# Reading a nanobody interface with a RelE/StbE toxin

The target is a *Lactobacillus* type II toxin-antitoxin system mRNA interferase toxin of the RelE/StbE family.

Target sequence: MRIKFTPLYKKSLKKLKKKHYNLQLLDECVTAIVTRDKKLLKKHKAHKLTNYYELHIQNDWLLEYTFDKNTGELILILIDTGNHDDLKRKKY

Starting nanobody, numbered sequentially along the chain: QLQLVETGGGLVKPGGSLRLSCVVSGFTVSDHLMAWVRQAPGKELEWVSDIYARNGNTYYADSVKGRFTISTDNAKNTLYLQMSSLKPEDTAVYYCARIDISAGPQEYYWGQGTQVTVSS

In silico complex, binder last:
């Protein structure tokens, strides 16, 4: 499964790096998605919303993602990440 | 030095079988997401299959599901693709890949590729 990033995700990731977030936790969640680890995805409360998926890396740390299918290939798109307020503010 | 070397390609008739091998050095095949990716003439890269040996999960593209099997041999540090019921549409260069999963920029490591030609 290939992974693509939105510009918004890239910007948020740089912000989390600057704030010294434990990015290994984000890496573990992305790995669980790509490797289809059902147990870890359930532990992180992965769920589908209307147009995308969301999981909880931690209580106030979310990952928004979706999938695209191109030529029978599933592509993971990482949309955005951050706390609940940051994600609401950027969207509206 | 990290190397991925694909072998086992060749010319085969429709309905035939081939086994592709990817011998890996410089890392342990079972520690990483490993993939087979193909490119047919004049077409984009197509993700064929992947395996994550740490959790045992596999993926197959719809076009190959039920006909291809991905596996690893940890003792030989080798990735395999067993192809059966081959079709002319399977004609492509097949690449072995290591995918470094990260929250940041993705790193992909490719072999040189092996040609598979399915023709009468």
């Amino acid at each position: 499964m290939r992974i693509k990033f939105t510009p918004l995700y890239k910007k948020s990731l740089k912000k989390l790096k600057k704030k010294h977030y434990n990015l290994q936790l984000l890496d573990e969640c992305v790995t669980a998605i790509v490797t289809r680890d059902k147990k870890l995805l359930k532990k992180h409360k992965a769920h589908k919303l209307t147009n995308y998926y969301e999981l909880h890396i931690q209580n106030d740390w979310l990952l928004e993602y979706t999938f695209d299918k191109n030529t029978g290939e599933l592509i993971l798109i990482l949309i955005d990440t951050g706390n609940h307020d940051d994600l609401k503010r950027k969207k509206y | 030095q990290l190397q991925l070397v694909e072998t086992g390609g060749g010319l085969v008739k429709p309905g035939g079988s081939l086994r592709l091998s990817c011998v890996v050095s410089g890392f342990t095949v079972s520690d990483h997401l490993m993939a087979w990716v193909r490119q047919a003439p004049g077409k984009e890269l197509e993700w064929v299959s992947d395996i994550y040996a740490r959790n045992g999960n596999t993926y197959y593209a719809d076009s190959v599901k039920g006909r291809f099997t991905i596996s690893t041999d940890n003792a030989k540090n080798t990735l395999y693709l067993q192809m059966s019921s081959l079709k002319p549409e399977d004609t492509a260069v097949y690449y072995c890949a290591r995918i470094d999963i990260s929250a940041g920029p993705q790193e992909y490591y490719w072999g040189q590729g092996t040609q598979v030609t399915v023709s009468s």

All structures and binding changes here come from computer prediction, not laboratory measurement.

## CDR2 and the neighbouring loops

Problem: What does the nanobody mutation p.Tyr52His do in CDR2?

Solution: The modelled interaction gets much weaker. Tyr52 rests against the target's helical Thr31 and Thr35, and with histidine no reliable complex emerges. The smaller, more polar ring probably covers these threonines less well.

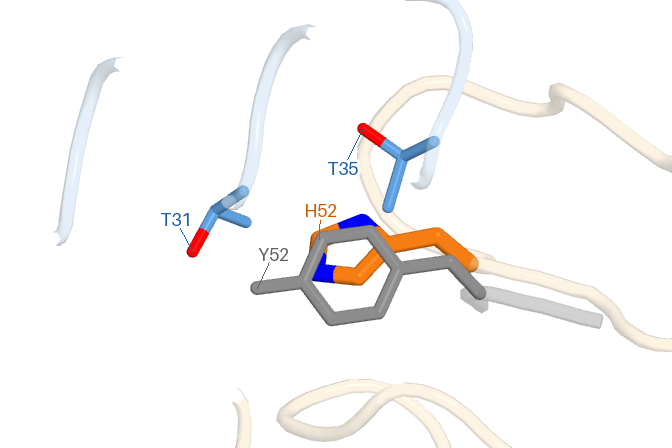
The mutation p.Tyr52His, with the old side chain gray, the new one orange, and target Thr31 and Thr35 blue. Only one of the repeated predictions is pictured each time, with dashes for its possible hydrogen bonds; a bond that most other predictions lack is treated as absent in the text.

Problem: What about p.Leu33Gly in CDR1 with p.Ser102Tyr and p.Gly104Ser in CDR3?

Solution: Predicted binding weakens sharply, and the nanobody's placement becomes uncertain. Leu33 only grazes target Val34, and the two CDR3 residues brush the surface around target Phe5. Such light contacts do not explain the loss.

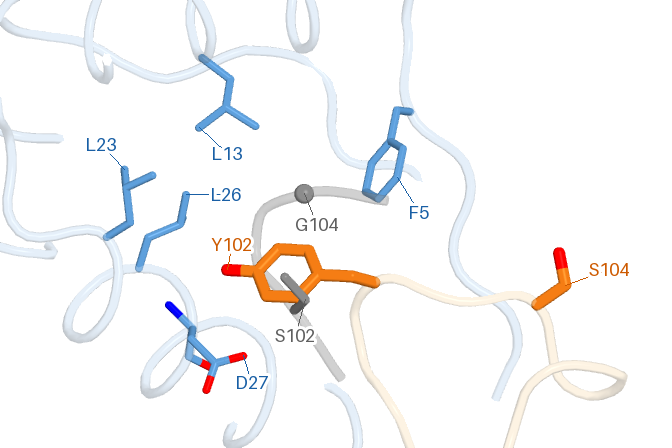
The mutations p.Ser102Tyr and p.Gly104Ser near target Phe5, Leu13 and Asp27.

Problem: How do p.Asp50Ile, p.Tyr52His and p.Ala103Val fare together?

Solution: They leave a far weaker modelled interaction, with no dependable pose. In the parent sequence, Asp50 forms a salt bridge with target Arg36, and Ala103's backbone hydrogen-bonds to target Tyr9 and Asp27. Isoleucine cannot pair charges, but His52 is already damaging alone, so the other mutations cannot be judged.

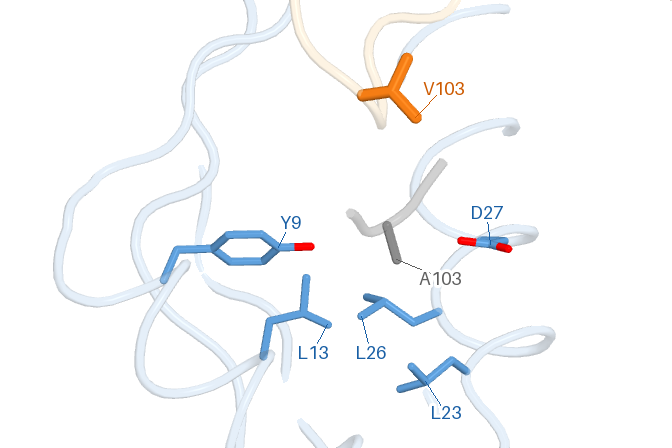
The mutation p.Ala103Val, laid onto the parent pose beside target Tyr9, Leu26 and Asp27.

Problem: What follows from p.Asn57Ile and p.Tyr59Asn in CDR2, plus p.Ser102Asp?

Solution: The computed interaction is much weaker, and the arrangement unresolved. Isoleucine cannot make Asn57's hydrogen bonds to the target backbone at Thr35 and Arg36, and asparagine lacks the ring Tyr59 lays against target Arg36 and Leu74. Asp102 might also repel target Asp27. Any of these could contribute.

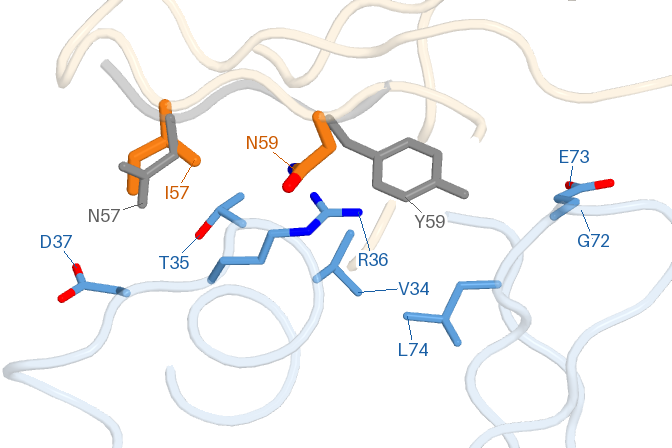
The mutations p.Asn57Ile and p.Tyr59Asn, overlaid on the parent pose near target Thr35, Arg36 and Leu74.

Problem: What does p.Tyr52Gln do alone?

Solution: Modelled binding weakens greatly, leaving no convincing complex. Glutamine, like histidine, can form hydrogen bonds, so the two results suggest that tyrosine's broad ring is what suits target Thr31 and Thr35.

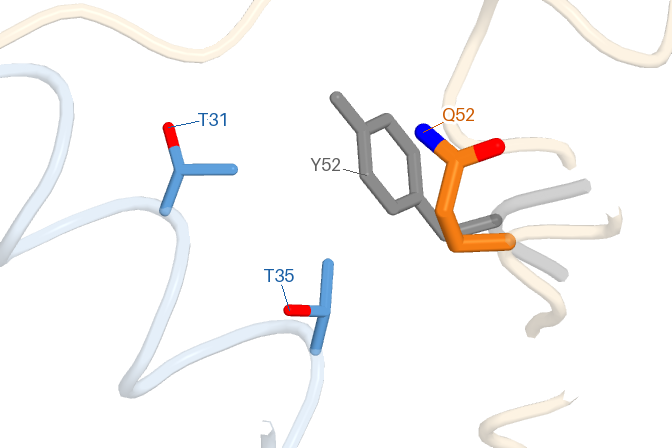
The mutation p.Tyr52Gln beside target Thr31 and Thr35.

Problem: Where do p.Leu33Ile, p.Ser102Lys and p.Tyr108Trp lead?

Solution: They lead to a much weaker predicted interaction and an unreliable pose. All three original residues merely skim the target, with CDR3's Tyr108 near target Arg2 and Ile3. Branching, charge and bulk change together, and the contacts identify no cause.

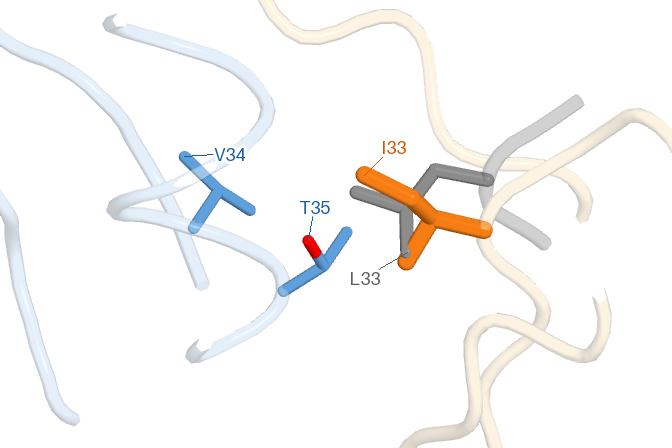
The mutation p.Leu33Ile near target Val34 and Thr35.

Problem: What happens with p.Asp50Phe, p.Asn57His and p.Tyr108Glu?

Solution: The modelled interaction weakens severely, with no trustworthy placement. Rings replace two short polar groups that bond to the target backbone, Asp50 at target Met1 and Asn57 at target Thr35 and Arg36. Lost bonds or crowding are plausible, though Glu108 may contribute.

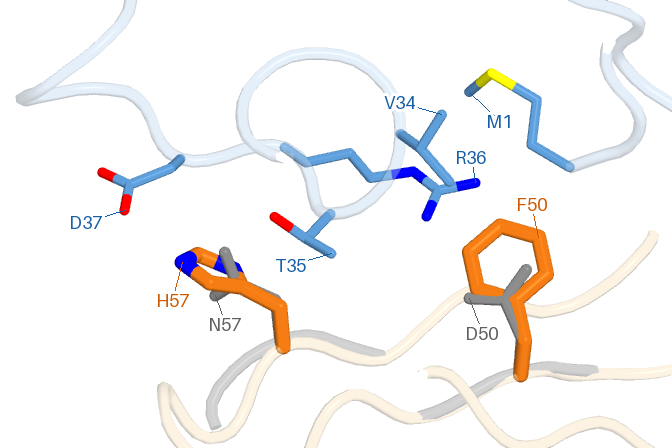
The mutations p.Asn57His and p.Asp50Phe, laid onto the parent pose near target Met1, Thr35 and Arg36.

## CDR3 and the target's helices

Problem: What comes of p.Ala103Tyr with p.Pro105Phe in CDR3?

Solution: The modelled interaction gets stronger, and both mutations enter the parent sequence. Tyr103 reaches target Leu23 and keeps the backbone bond to target Asp27, though alanine's other contacts lapse. Phe105 lies against target Phe5, which proline only grazed, and nanobody Gln106 gains hydrogen bonds to the backbone of target Met1 and Ile3. Covering hydrophobic surface probably helps, but neither ring can be credited alone.

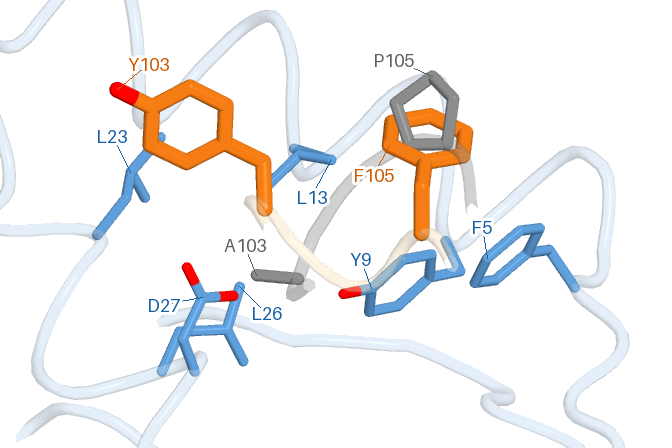
The mutations p.Ala103Tyr and p.Pro105Phe among target Phe5, Leu23 and Asp27.

## The target's N-terminus and the region around Arg36

Problem: How does CDR2 respond to p.Tyr59Pro?

Solution: Predicted binding gets weaker. Proline still touches target Arg36 but loses tyrosine's packing and hydrogen bond at target Leu74. Its short ring, without a hydroxyl, apparently cannot span both sites.

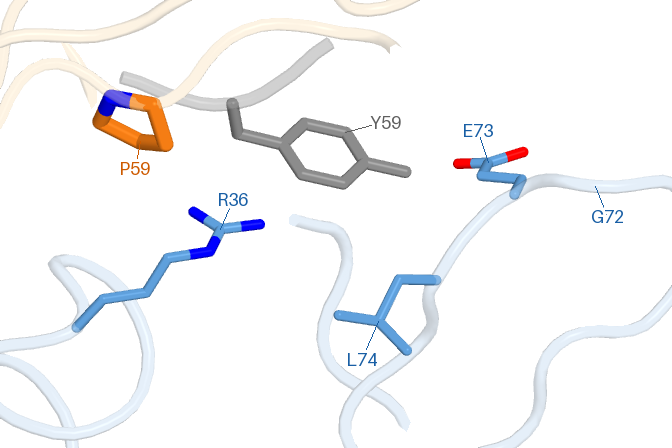
The mutation p.Tyr59Pro near target Arg36 and Leu74.

Problem: What if one round combines p.Tyr52Thr, p.Tyr103Phe and p.Gln106Ile?

Solution: A far weaker computed interaction results, without a credible pose. Threonine removes the ring over target Thr35, and isoleucine lacks the amide suited to bonding with the backbone of target Met1 and Ile3. Phe103 sheds only a hydroxyl. Earlier rounds make position 52 a suspect, though it is not isolated here.

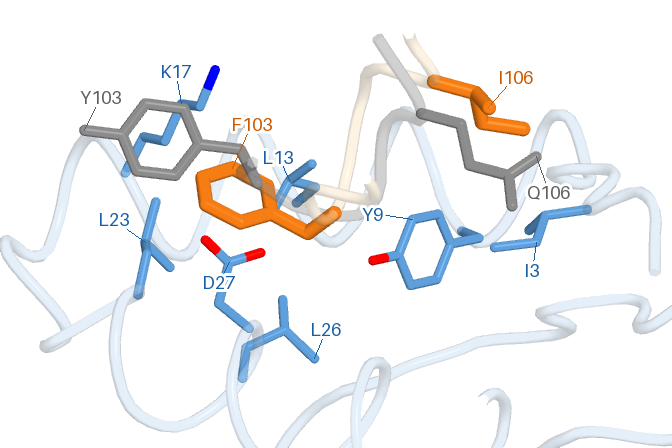
The mutations p.Tyr103Phe and p.Gln106Ile with target Ile3, Leu23 and Asp27.

Problem: What do p.Ile101His, p.Ser102Lys and p.Gln106Trp do in CDR3?

Solution: They weaken the modelled interaction. His101 meets target Asp27, whereas isoleucine covered target Val30, Thr31 and Val34. Trp106 reaches those valines but gives up glutamine's hydrogen bonds, and Lys102 stays peripheral. The new packing seemingly fails to compensate, even though Asp50 regains a salt bridge to target Arg36 that the parent sequence has lost.

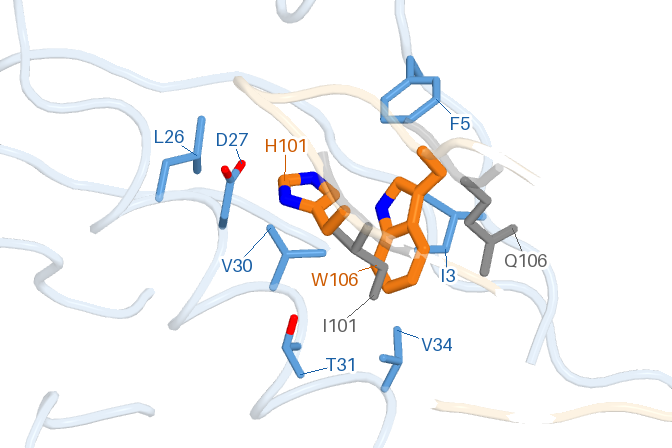
The mutations p.Gln106Trp and p.Ile101His near target Ile3, Asp27, Val30 and Val34.

Problem: What is the effect of p.Asp50Thr by itself?

Solution: Predicted binding becomes much weaker, and the complex uncertain. In the parent sequence, Asp50 hydrogen-bonds to the backbone of target Met1. Neutral, branched threonine probably suits this site poorly, with the target's N-terminus and positive Arg36 nearby.

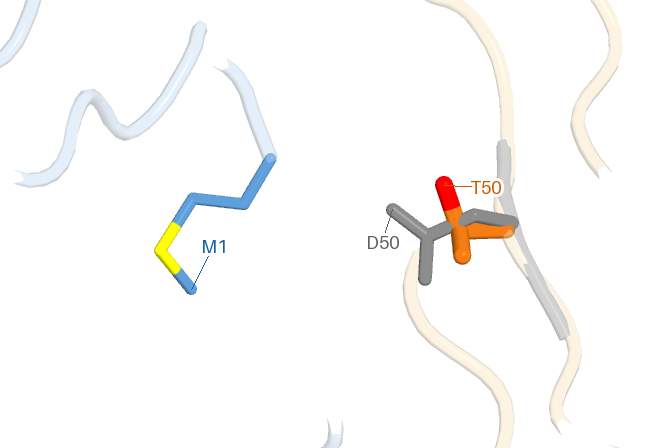
The mutation p.Asp50Thr, overlaid on the parent pose beside target Met1.

Problem: How does the combination p.Asn55Thr, p.Ile101Leu and p.Tyr103His compare?

Solution: Its modelled interaction is weaker. In CDR2, Thr55 loses asparagine's hydrogen bonds to target Thr35. Leu101 trades target Thr31 and Val34 for Asp27, while His103 keeps tyrosine's main contacts. Nanobody Gln106 also loses its bond to target Met1. The missing bonds may matter, but the mutations cannot be separated.

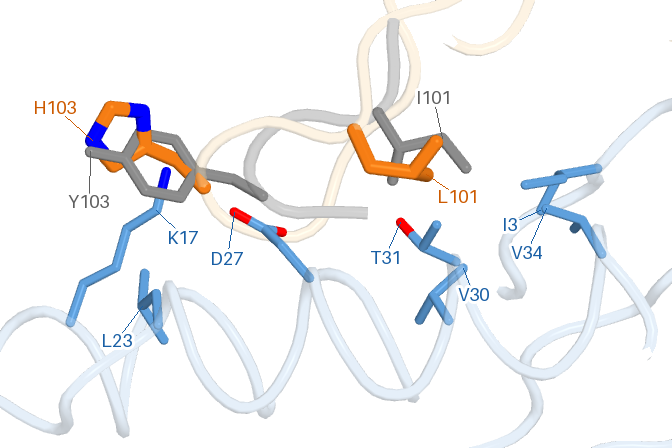
The mutations p.Ile101Leu and p.Tyr103His near target Leu23, Asp27, Val30 and Val34.

## The target's helical surface, from Lys17 to Thr35

Problem: What happens when p.Gly104Asp adds a charge to CDR3?

Solution: The computed interaction strengthens, and Asp104 joins the parent sequence. Glycine's backbone bond to target Asp27 gives way to a salt bridge with target Lys17, a likely source of the gain. Nanobody Tyr103 also settles against target Leu26 and Asp27, and Asp50 pairs with target Arg36, although Ile101 loses its packing against target Val30, as does Phe105 against target Phe5.

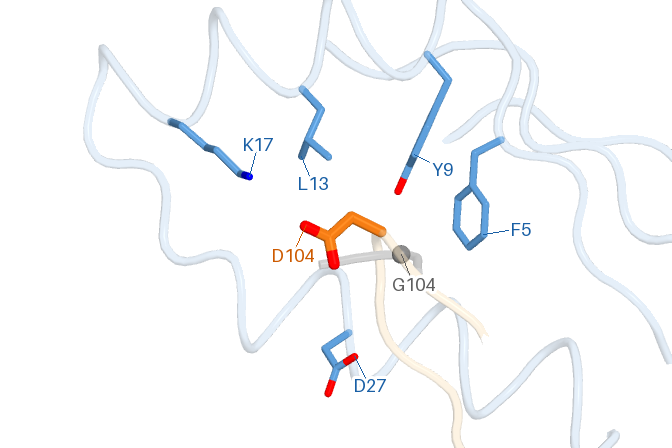
The mutation p.Gly104Asp with target Leu13, Lys17 and Asp27.

Problem: What results from p.Ile101Thr, p.Asp104Glu and p.Tyr108Phe?

Solution: Modelled binding gets stronger, so all three are carried forward. Thr101 still touches target Val34, Glu104 keeps the bridge to target Lys17, and Phe108 only brushes target Arg2. Nanobody Tyr103 stops resting on that lysine. Glutamate's longer reach might ease the pairing, but the contacts do not explain the gain.

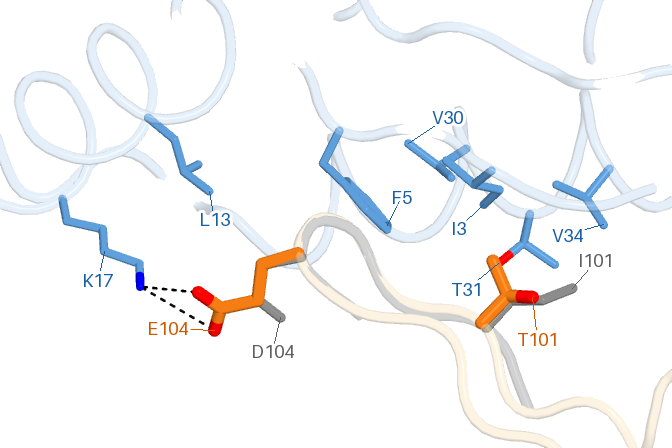
The mutations p.Ile101Thr and p.Asp104Glu near target Lys17 and Val34.

Problem: What does p.Asn55Ser do in CDR2?

Solution: The modelled interaction gets much weaker, with no reliable pose, and the parent sequence stays. Asn55 hydrogen-bonds to both the backbone and side chain of target Thr35. Serine, like the threonine tried earlier, offers a short-reaching hydroxyl that probably cannot replace the amide.

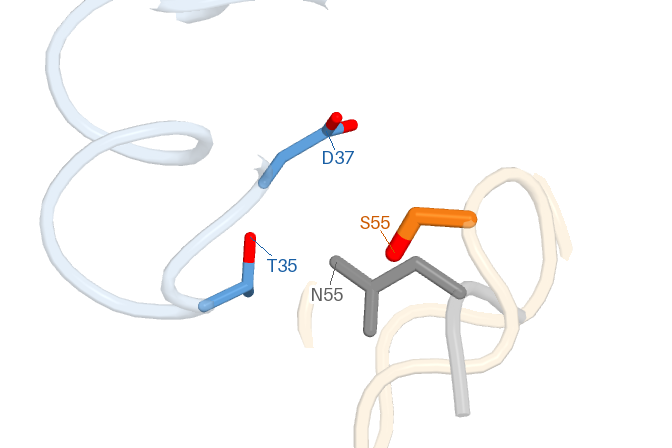
The mutation p.Asn55Ser beside target Thr35 and Asp37.

## The whole interface

The best design carries p.Ile101Thr, p.Ala103Tyr, p.Gly104Glu, p.Pro105Phe and p.Tyr108Phe. Its modelled interaction is far stronger than the starting nanobody's, and its interface is confidently predicted.

Best sequence: QLQLVETGGGLVKPGGSLRLSCVVSGFTVSDHLMAWVRQAPGKELEWVSDIYARNGNTYYADSVKGRFTISTDNAKNTLYLQMSSLKPEDTAVYYCARIDTSYEFQEFYWGQGTQVTVSS

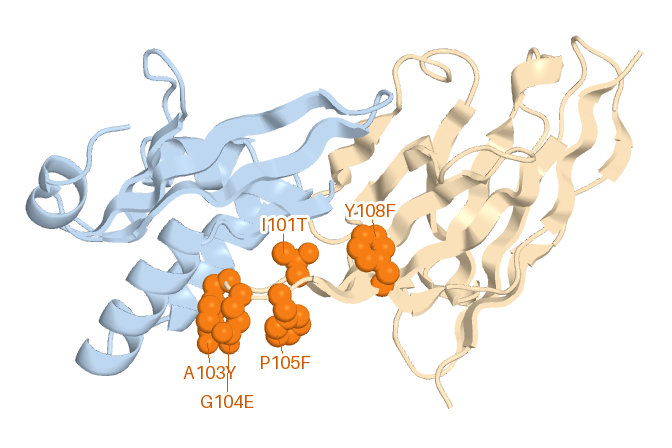
The final complex, with the target pale blue, the nanobody pale orange, and side chains that differ from the start as orange spheres.

In CDR2, the predictions favor acidic Asp50 opposite target Arg36, Tyr52's ring and Asn55's amide at target Thr35, and tyrosine over proline at position 59. Single mutations support each choice. Asn57 bonds to the target backbone nearby, but is varied only in combinations. Framework Trp47, against target Met1 and Glu73, and Asp62, paired with target Lys69, remain untested.

In CDR3, they favor an acid at 104 facing target Lys17. Combined mutations also suggest tyrosine at 103 among target Leu13, Leu23 and Leu26, a beta-branched residue at 101 against target Val34, and glutamine at 106 bonding to the target's N-terminal backbone.

They argue against shrinking CDR2's tyrosines, replacing its acid or exchanging its amides, even for substitutes that look chemically mild.